The target is a putative GNAT-family acetyltransferase from Actinomycetes.

Target sequence: MSIEYHSRNLKDMDPRTLYRILKLRSDVFVVEQSCAYPELDGRDLEEDSLQVWCTKNLDIPATLRILTEEQSLRIGRVVADKNYRGTGIARDLFTYALNQCSQVAPHKKIVLDAQAPLQAWYESFGFTRAGEEFLEDGIPHVPMLK

Starting minibinder: MIKVKAKDIDIDEARERMPKETAEEVEEYIKEHPDDEAYVLLTEDGRMLVYLHDEDGDPEFPGLNR

Predicted complex (target, then binder):
Amino acid sequence: MSIEYHSRNLKDMDPRTLYRILKLRSDVFVVEQSCAYPELDGRDLEEDSLQVWCTKNLDIPATLRILTEEQSLRIGRVVADKNYRGTGIARDLFTYALNQCSQVAPHKKIVLDAQAPLQAWYESFGFTRAGEEFLEDGIPHVPMLK
Amino acid sequence: MIKVKAKDIDIDEARERMPKETAEEVEEYIKEHPDDEAYVLLTEDGRMLVYLHDEDGDPEFPGLNR
């Protein structure tokens, strides 16, 4: 039972797989974290957006999104299925995503807005703080770049 | 935001401030991993968020960033 990694623009995605990715994101951010902010922010529809996920059997243990901006690639929506947390799966997916960033736009910086409790996790991949902490939906975030 | 051992998470406060199923999952995880490190965040609107990490620093609960 091997883990497979995928990276796709929206136009190349199976609709059922996209639904399952968006459900996982909503189950974590909206339901678990009780965030009343629109999780579907319209940016998944951008032509250059990448949905990045892994599969194990019929499951999707983790997913994230890469958006293309003028000066950077933005990683966001990083989530892991609760049954797969603490297994290293999110770390492996994030490593895969960093390689995808290098292939898509090797000259662009990689940015993200980390929830503050996770800052050290992103630092382990070489990210550094890039700005002042700010609140979004009552949760402190730290802008970071690599 | 407060860094604590999982066993030191205030379960009564979690039951008050989290969805019922989420609080139950936190309670079960505390029983199984009482010495894991966690961060507890209380938002101004009264939510409680718990970030559990294993010994390698990988998150055990909820989403990693938006």

All structures and binding outcomes here are predictions, with no experimental measurements behind them.

## Trial 1

G63W+N65Y likely makes the binder neither tighter nor looser than the starting design, which remains the template, the best design so far. Binder N65 hydrogen-bonds to target V78 and Y122, and binder G63 to target Q33. The aromatic replacements only graze the target, and the contacts do not explain why losing those bonds is tolerated.

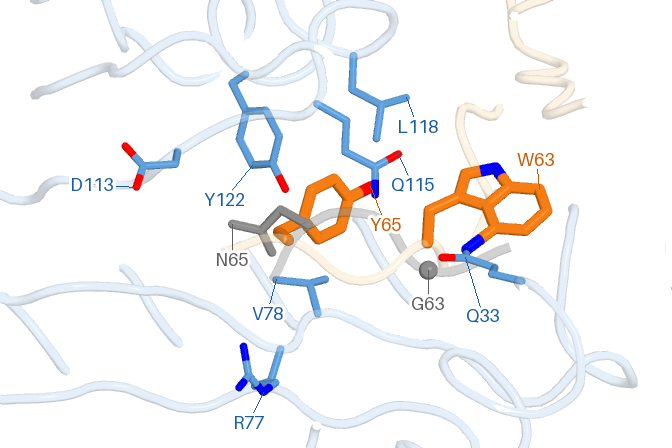
G63W+N65Y near target Q33, V78 and Y122, with old side chains gray, new ones orange and target residues blue. Only one of the repeated predictions is pictured each time, with dashes for its possible hydrogen bonds; the description keeps to bonds found in a majority of the models.

## Trial 2

Predicted binding after Y51Q+F61I is worse than the template's. Binder Y51 hydrogen-bonds to target Q115 and lies against target P117 and L118, whereas binder F61 hardly reaches the target. The variant cannot be placed reliably, so the lost tyrosine is only a suspect.

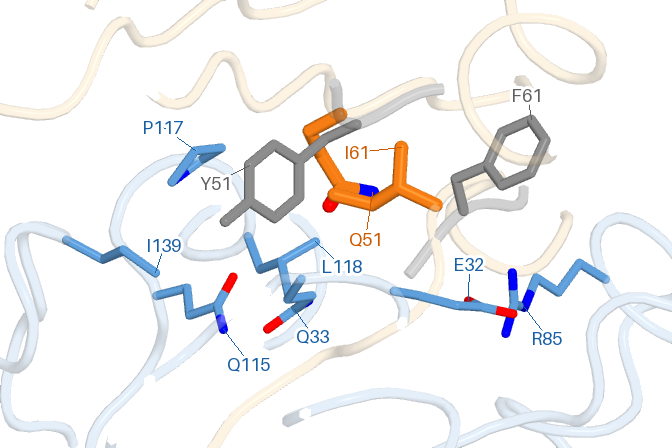
Y51Q+F61I with target E32, R85, Q115, P117 and L118.

## Trial 3

With Y39V+T43S+Y51R+L64K, predicted binding goes down. No dependable pose emerges, but binder Y51 and L64 originally meet a hydrophobic patch that includes target V78, L118 and W121. Charged side chains probably suit it poorly.

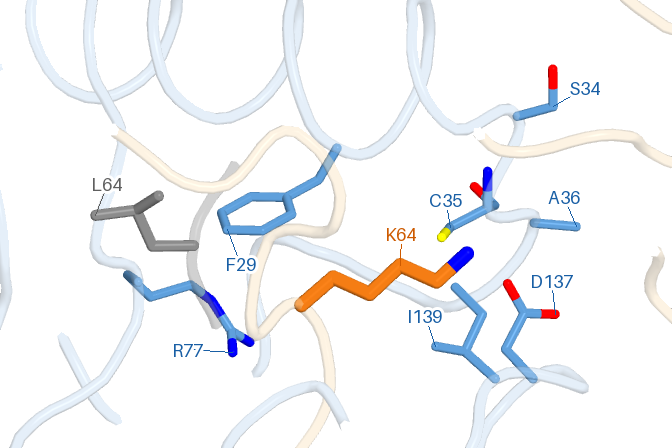
L64K laid onto the template's pose, with target F29, R77 and D137.

## Trial 4

If D58N+E60F+G63T is tested, it should come out level with the template, which is kept. The binder gives up a salt bridge to target R91, while its F60 settles against target R85 and G86 and its T63 against target Q33. Gains and losses may cancel.

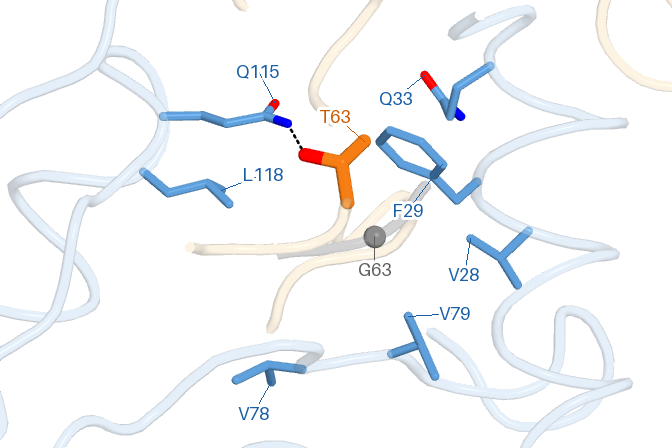
G63T among target F29, Q33 and V78.

## Trial 5

I11L+E16K+P62A+L64I likely leaves the binder about as tight as the template and is not adopted. Binder positions 11 and 16, in the first helix, make no lasting target contact. Binder I64 keeps leucine's backbone bond to target V78 and its contacts with target L118 and W121, suggesting that either side chain fits.

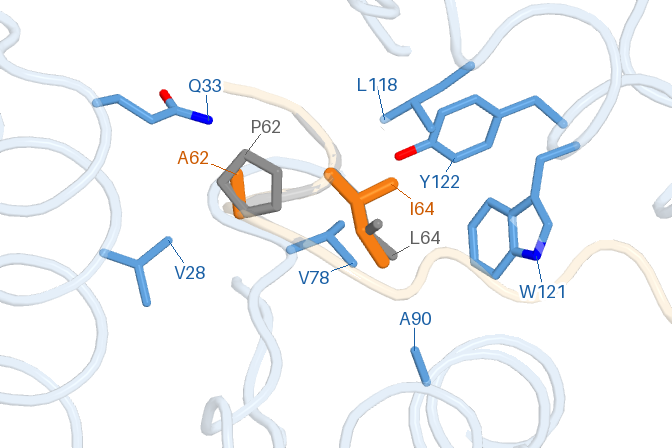
L64I+P62A with target Q33, V78, L118 and W121.

## Trial 6

Modelled binding after Y39D+L41I is better than the template's, and this variant becomes the template. Binder I41 shifts from target I139 and P140 to target P117 and P140, while binder D39 still touches P117. Isoleucine may fit the prolines better, though neither mutation is tested alone.

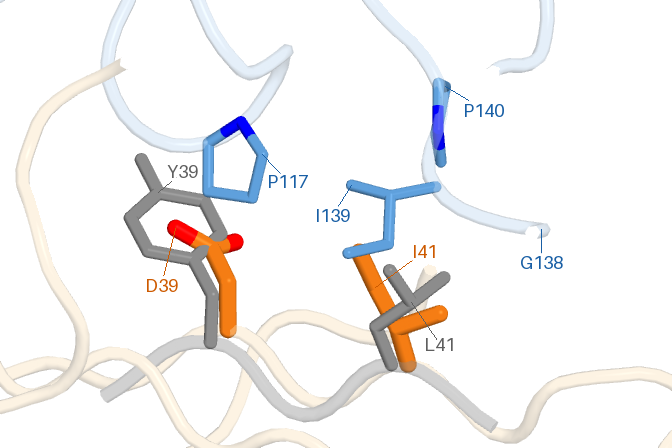
Y39D+L41I beside target P117, I139 and P140.

## Trial 7

For Y51R+L64F, computed binding drops sharply, and the variant's placement is uncertain. Arginine removes the ring beside target P117 and L118, and phenylalanine enlarges a residue that only brushes target V78 in this template. Either could be responsible.

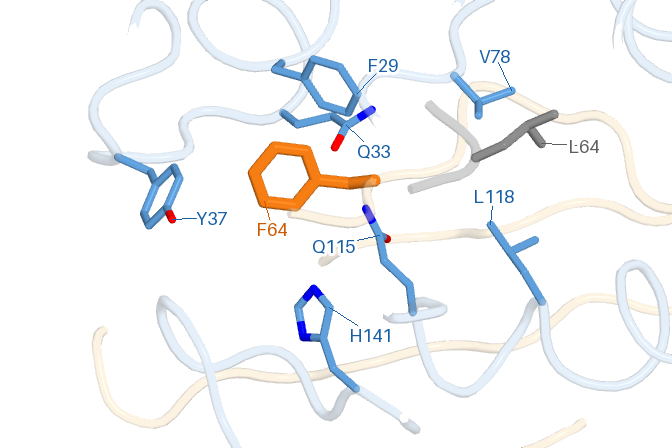
L64F laid onto the template's pose, with target F29, V78 and Q115.

## Trial 8

P19L+I41V+Y51Q+D58K should come out far behind the template. Its pose is unreliable, but the old contacts suggest causes. The binder loses its Y51 ring, shortens I41 beside target P140, and puts a positive charge where its D58 pairs with target R91.

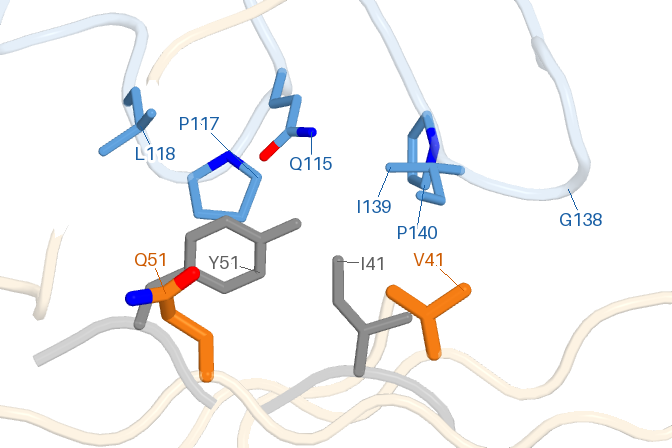
Y51Q+I41V with target Q115, P117 and P140.

## Trial 9

E25D+H53F+F61N+G63N likely makes a tighter binder, and all four mutations carry forward. Where glycine makes only glancing contact, binder N63 lies against target V28 and F29 and hydrogen-bonds to target Q33 and Q115. Binder F53 adds firmer contact with target L118, and binder D25 keeps the salt bridge to target K82. The amide at 63, able to both donate and accept hydrogen bonds, is a plausible contributor.

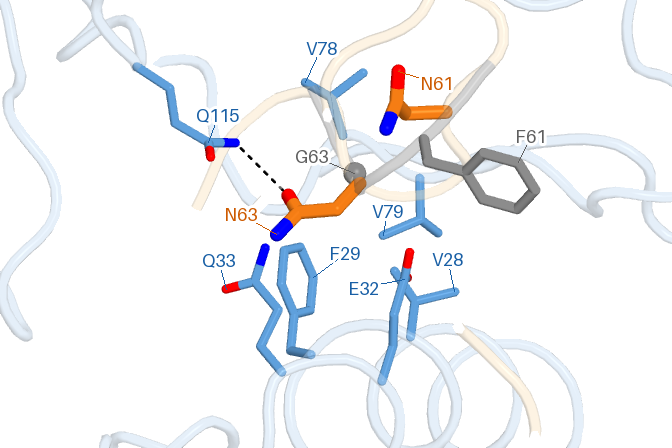
G63N+F61N with target V28, F29, Q33 and Q115.

## Trial 10

Expected binding after P59V+E60N is worse than the template's. Both positions keep their partners: target L118 and W121 for binder 59, target R85 and G86 for binder 60. Elsewhere, binder N65 loses its bond to the target D113 backbone. Removing proline may loosen the loop, but the local contacts do not explain the decline.

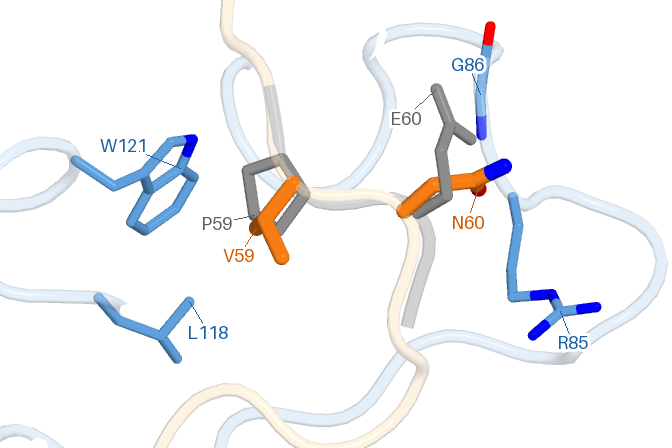
P59V+E60N beside target R85, G86, L118 and W121.

## Trial 11

With T22V+Y51Q+L64V, predicted binding falls. Binder V22 lacks the hydroxyl and loses threonine's bond to the target E32 backbone, and binder Q51 no longer engages target Q115. The shorter binder V64 holds target V78 but not L118 or W121. Each loss could contribute.

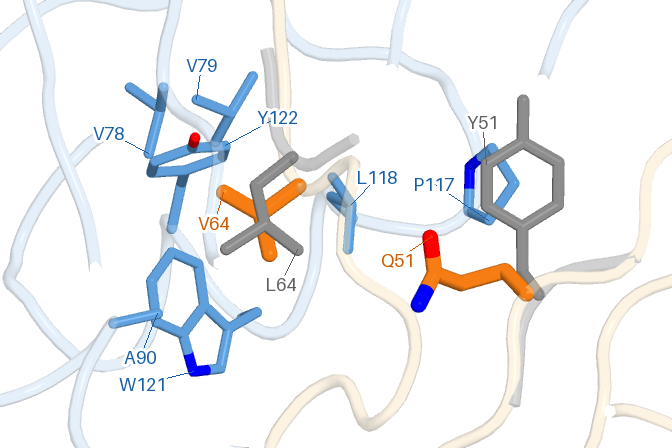
L64V+Y51Q with target V78, P117, L118 and W121.

## Trial 12

If tested, P19I+Y51F+P59K+L64M should trail the template by a wide margin. Binder F51 keeps the ring contacts but cannot hydrogen-bond to target Q115. Binder K59 only skims target W121, and binder M64 moves toward target V28 and F29, losing the backbone bond to target V78. Withdrawal from the target's L118 and W121 patch is a likely cost.

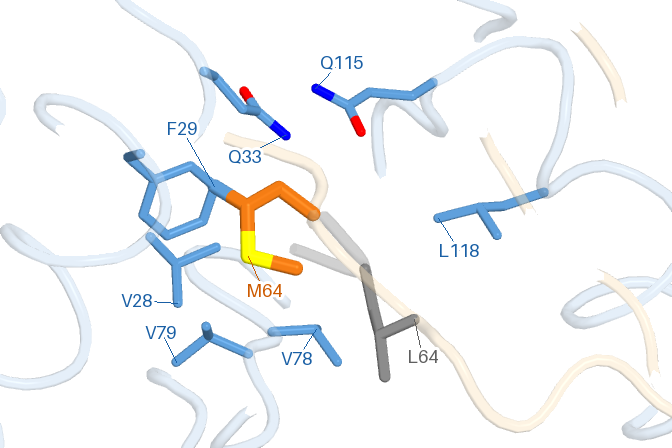
L64M among target V28, F29, V78 and V79.

## Trial 13

E28K+L49G+E60F+N65S likely makes a looser binder than the template. Glycine at binder 49 removes contact with target Q33 and I139, and binder F60 loses the hydrogen bond to target G86. Binder S65 preserves asparagine's bonds to the target backbone, so it seems a less likely cause.

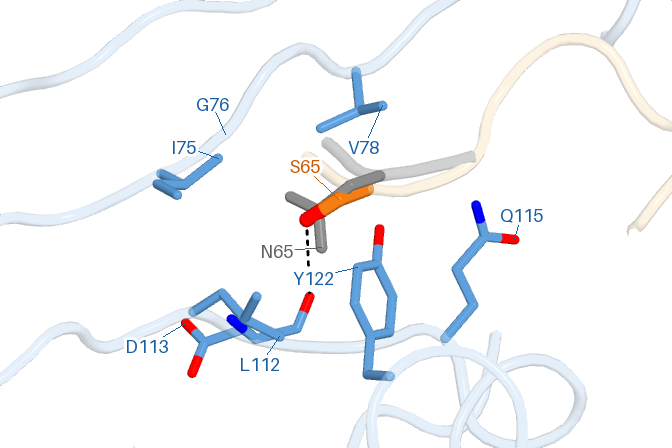
N65S with target V78, D113 and Y122.

## Trial 14

Predicted binding after E28L+F53V+D58N+N63F is far worse than the template's. Binder F63 occupies asparagine's site without its hydrogen bonds to target Q33 and Q115, and binder V53 no longer reaches target L118. These may matter more than the lost salt bridge to target R91, since D58N is tolerated in trial 4.

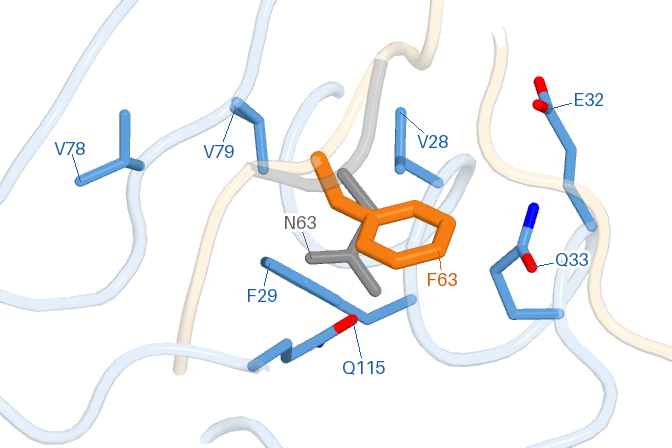
N63F among target V28, F29, Q33 and Q115.

## Trial 15

For I41T+D58E+E60R+N63Q, modelled binding falls steeply. The longer binder Q63 hydrogen-bonds to target Q115 but no longer to Q33, and binder T41 leaves target P117. Binder R60 loses the bond to target G86 and may be repelled by target R85. Binder E58 retains the salt bridge, which points toward the other mutations.

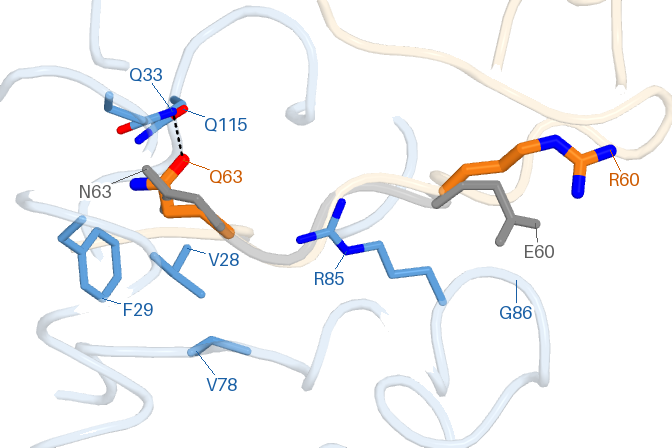
N63Q+E60R with target Q33, R85, G86 and Q115.

## Trial 16

Y29I+D39A+P62M should come out ahead of the template, and it takes over that role. Binder M62 keeps proline's contact with target V28 and backbone bond to target A80, while its longer side chain also reaches target E32 and K82. Binder I29 and A39 keep their partners, target R85 and P117 respectively, so methionine's reach is a plausible but unproven explanation.

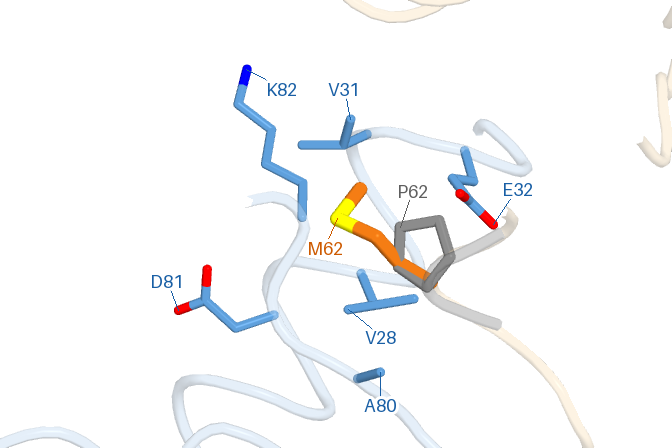
P62M beside target V28, E32, A80 and K82.

## Trial 17

E44P+L49P+E60L likely tightens binding, giving a new template. Binder P44 and its neighbor T43 now rest on target G138. Binder P49 keeps target I139 but releases target Q33, and binder L60 stays peripheral. The prolines may stiffen this loop in a useful shape.

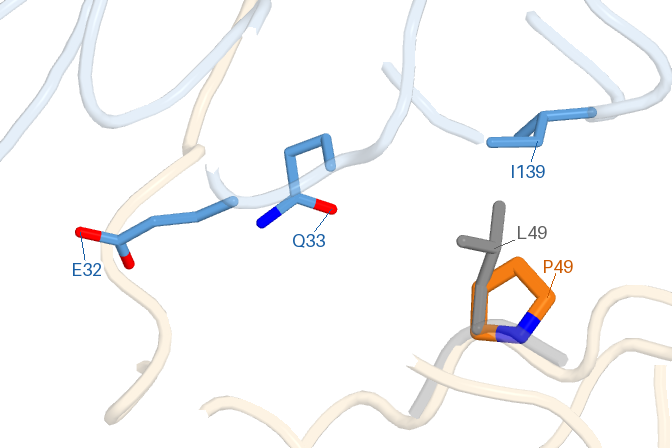
L49P with target E32, Q33 and I139.

## Trial 18

Computed binding after T22K+T43S is far worse than the template's. Binder K22 loses threonine's hydrogen bond to the target E32 backbone. Binder S43, lacking a methyl group, only grazes target G138, and binder P44 loses that contact too. The binder also loses contacts with target R85, so the damage appears to spread beyond the mutated sites.

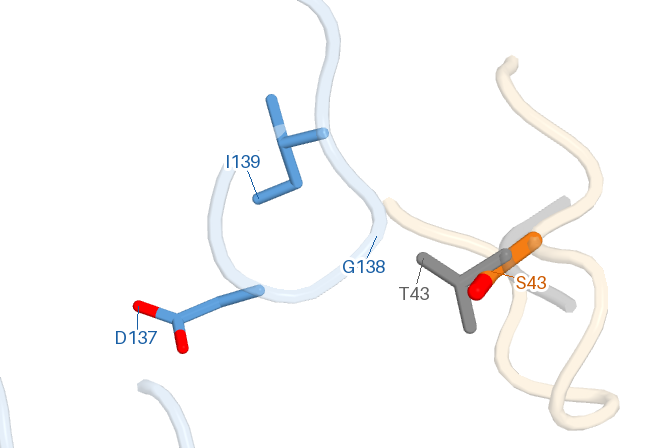
T43S beside target D137, G138 and I139.

## What the target wants

The best design comes from trial 17 and is predicted to bind far better than the start. It carries E25D+Y29I+Y39A+L41I+E44P+L49P+H53F+E60L+F61N+P62M+G63N.

Final sequence: MIKVKAKDIDIDEARERMPKETAEDVEEIIKEHPDDEAAVILTPDGRMPVYLFDEDGDPLNMNLNR

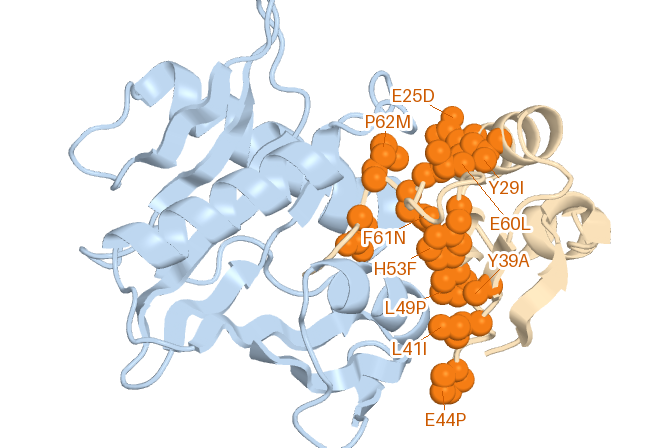
The final complex, with the target pale blue, the binder pale orange and side chains that differ from the start as orange spheres.

Because mutations come in groups, preferences at single positions are inferences. The predictions favor a binder whose C-terminal loop pairs its backbone with target R77, V78 and A80. Within that loop they favor a long hydrophobic residue at 62, asparagine at 63 between target Q33 and Q115, and leucine or isoleucine at 64.

They also favor covering target P117, L118 and W121 with binder Y51, F53 and P59, with the tyrosine bonded to target Q115. Compact binder residues I41, T43, P44 and P49 suit target G138 to P140. Around the edge, binder T22 bonds to the target E32 backbone, acidic binder residues 21, 25, 28 and 58 meet target K82, R85 and R91, and binder R47 pairs with target D137.

On the binder, the predictions argue against replacing Y51 or T22, putting positive charge at 58, 59 or 64, trimming 53 or 64 to valine or 49 to glycine, and enlarging N63.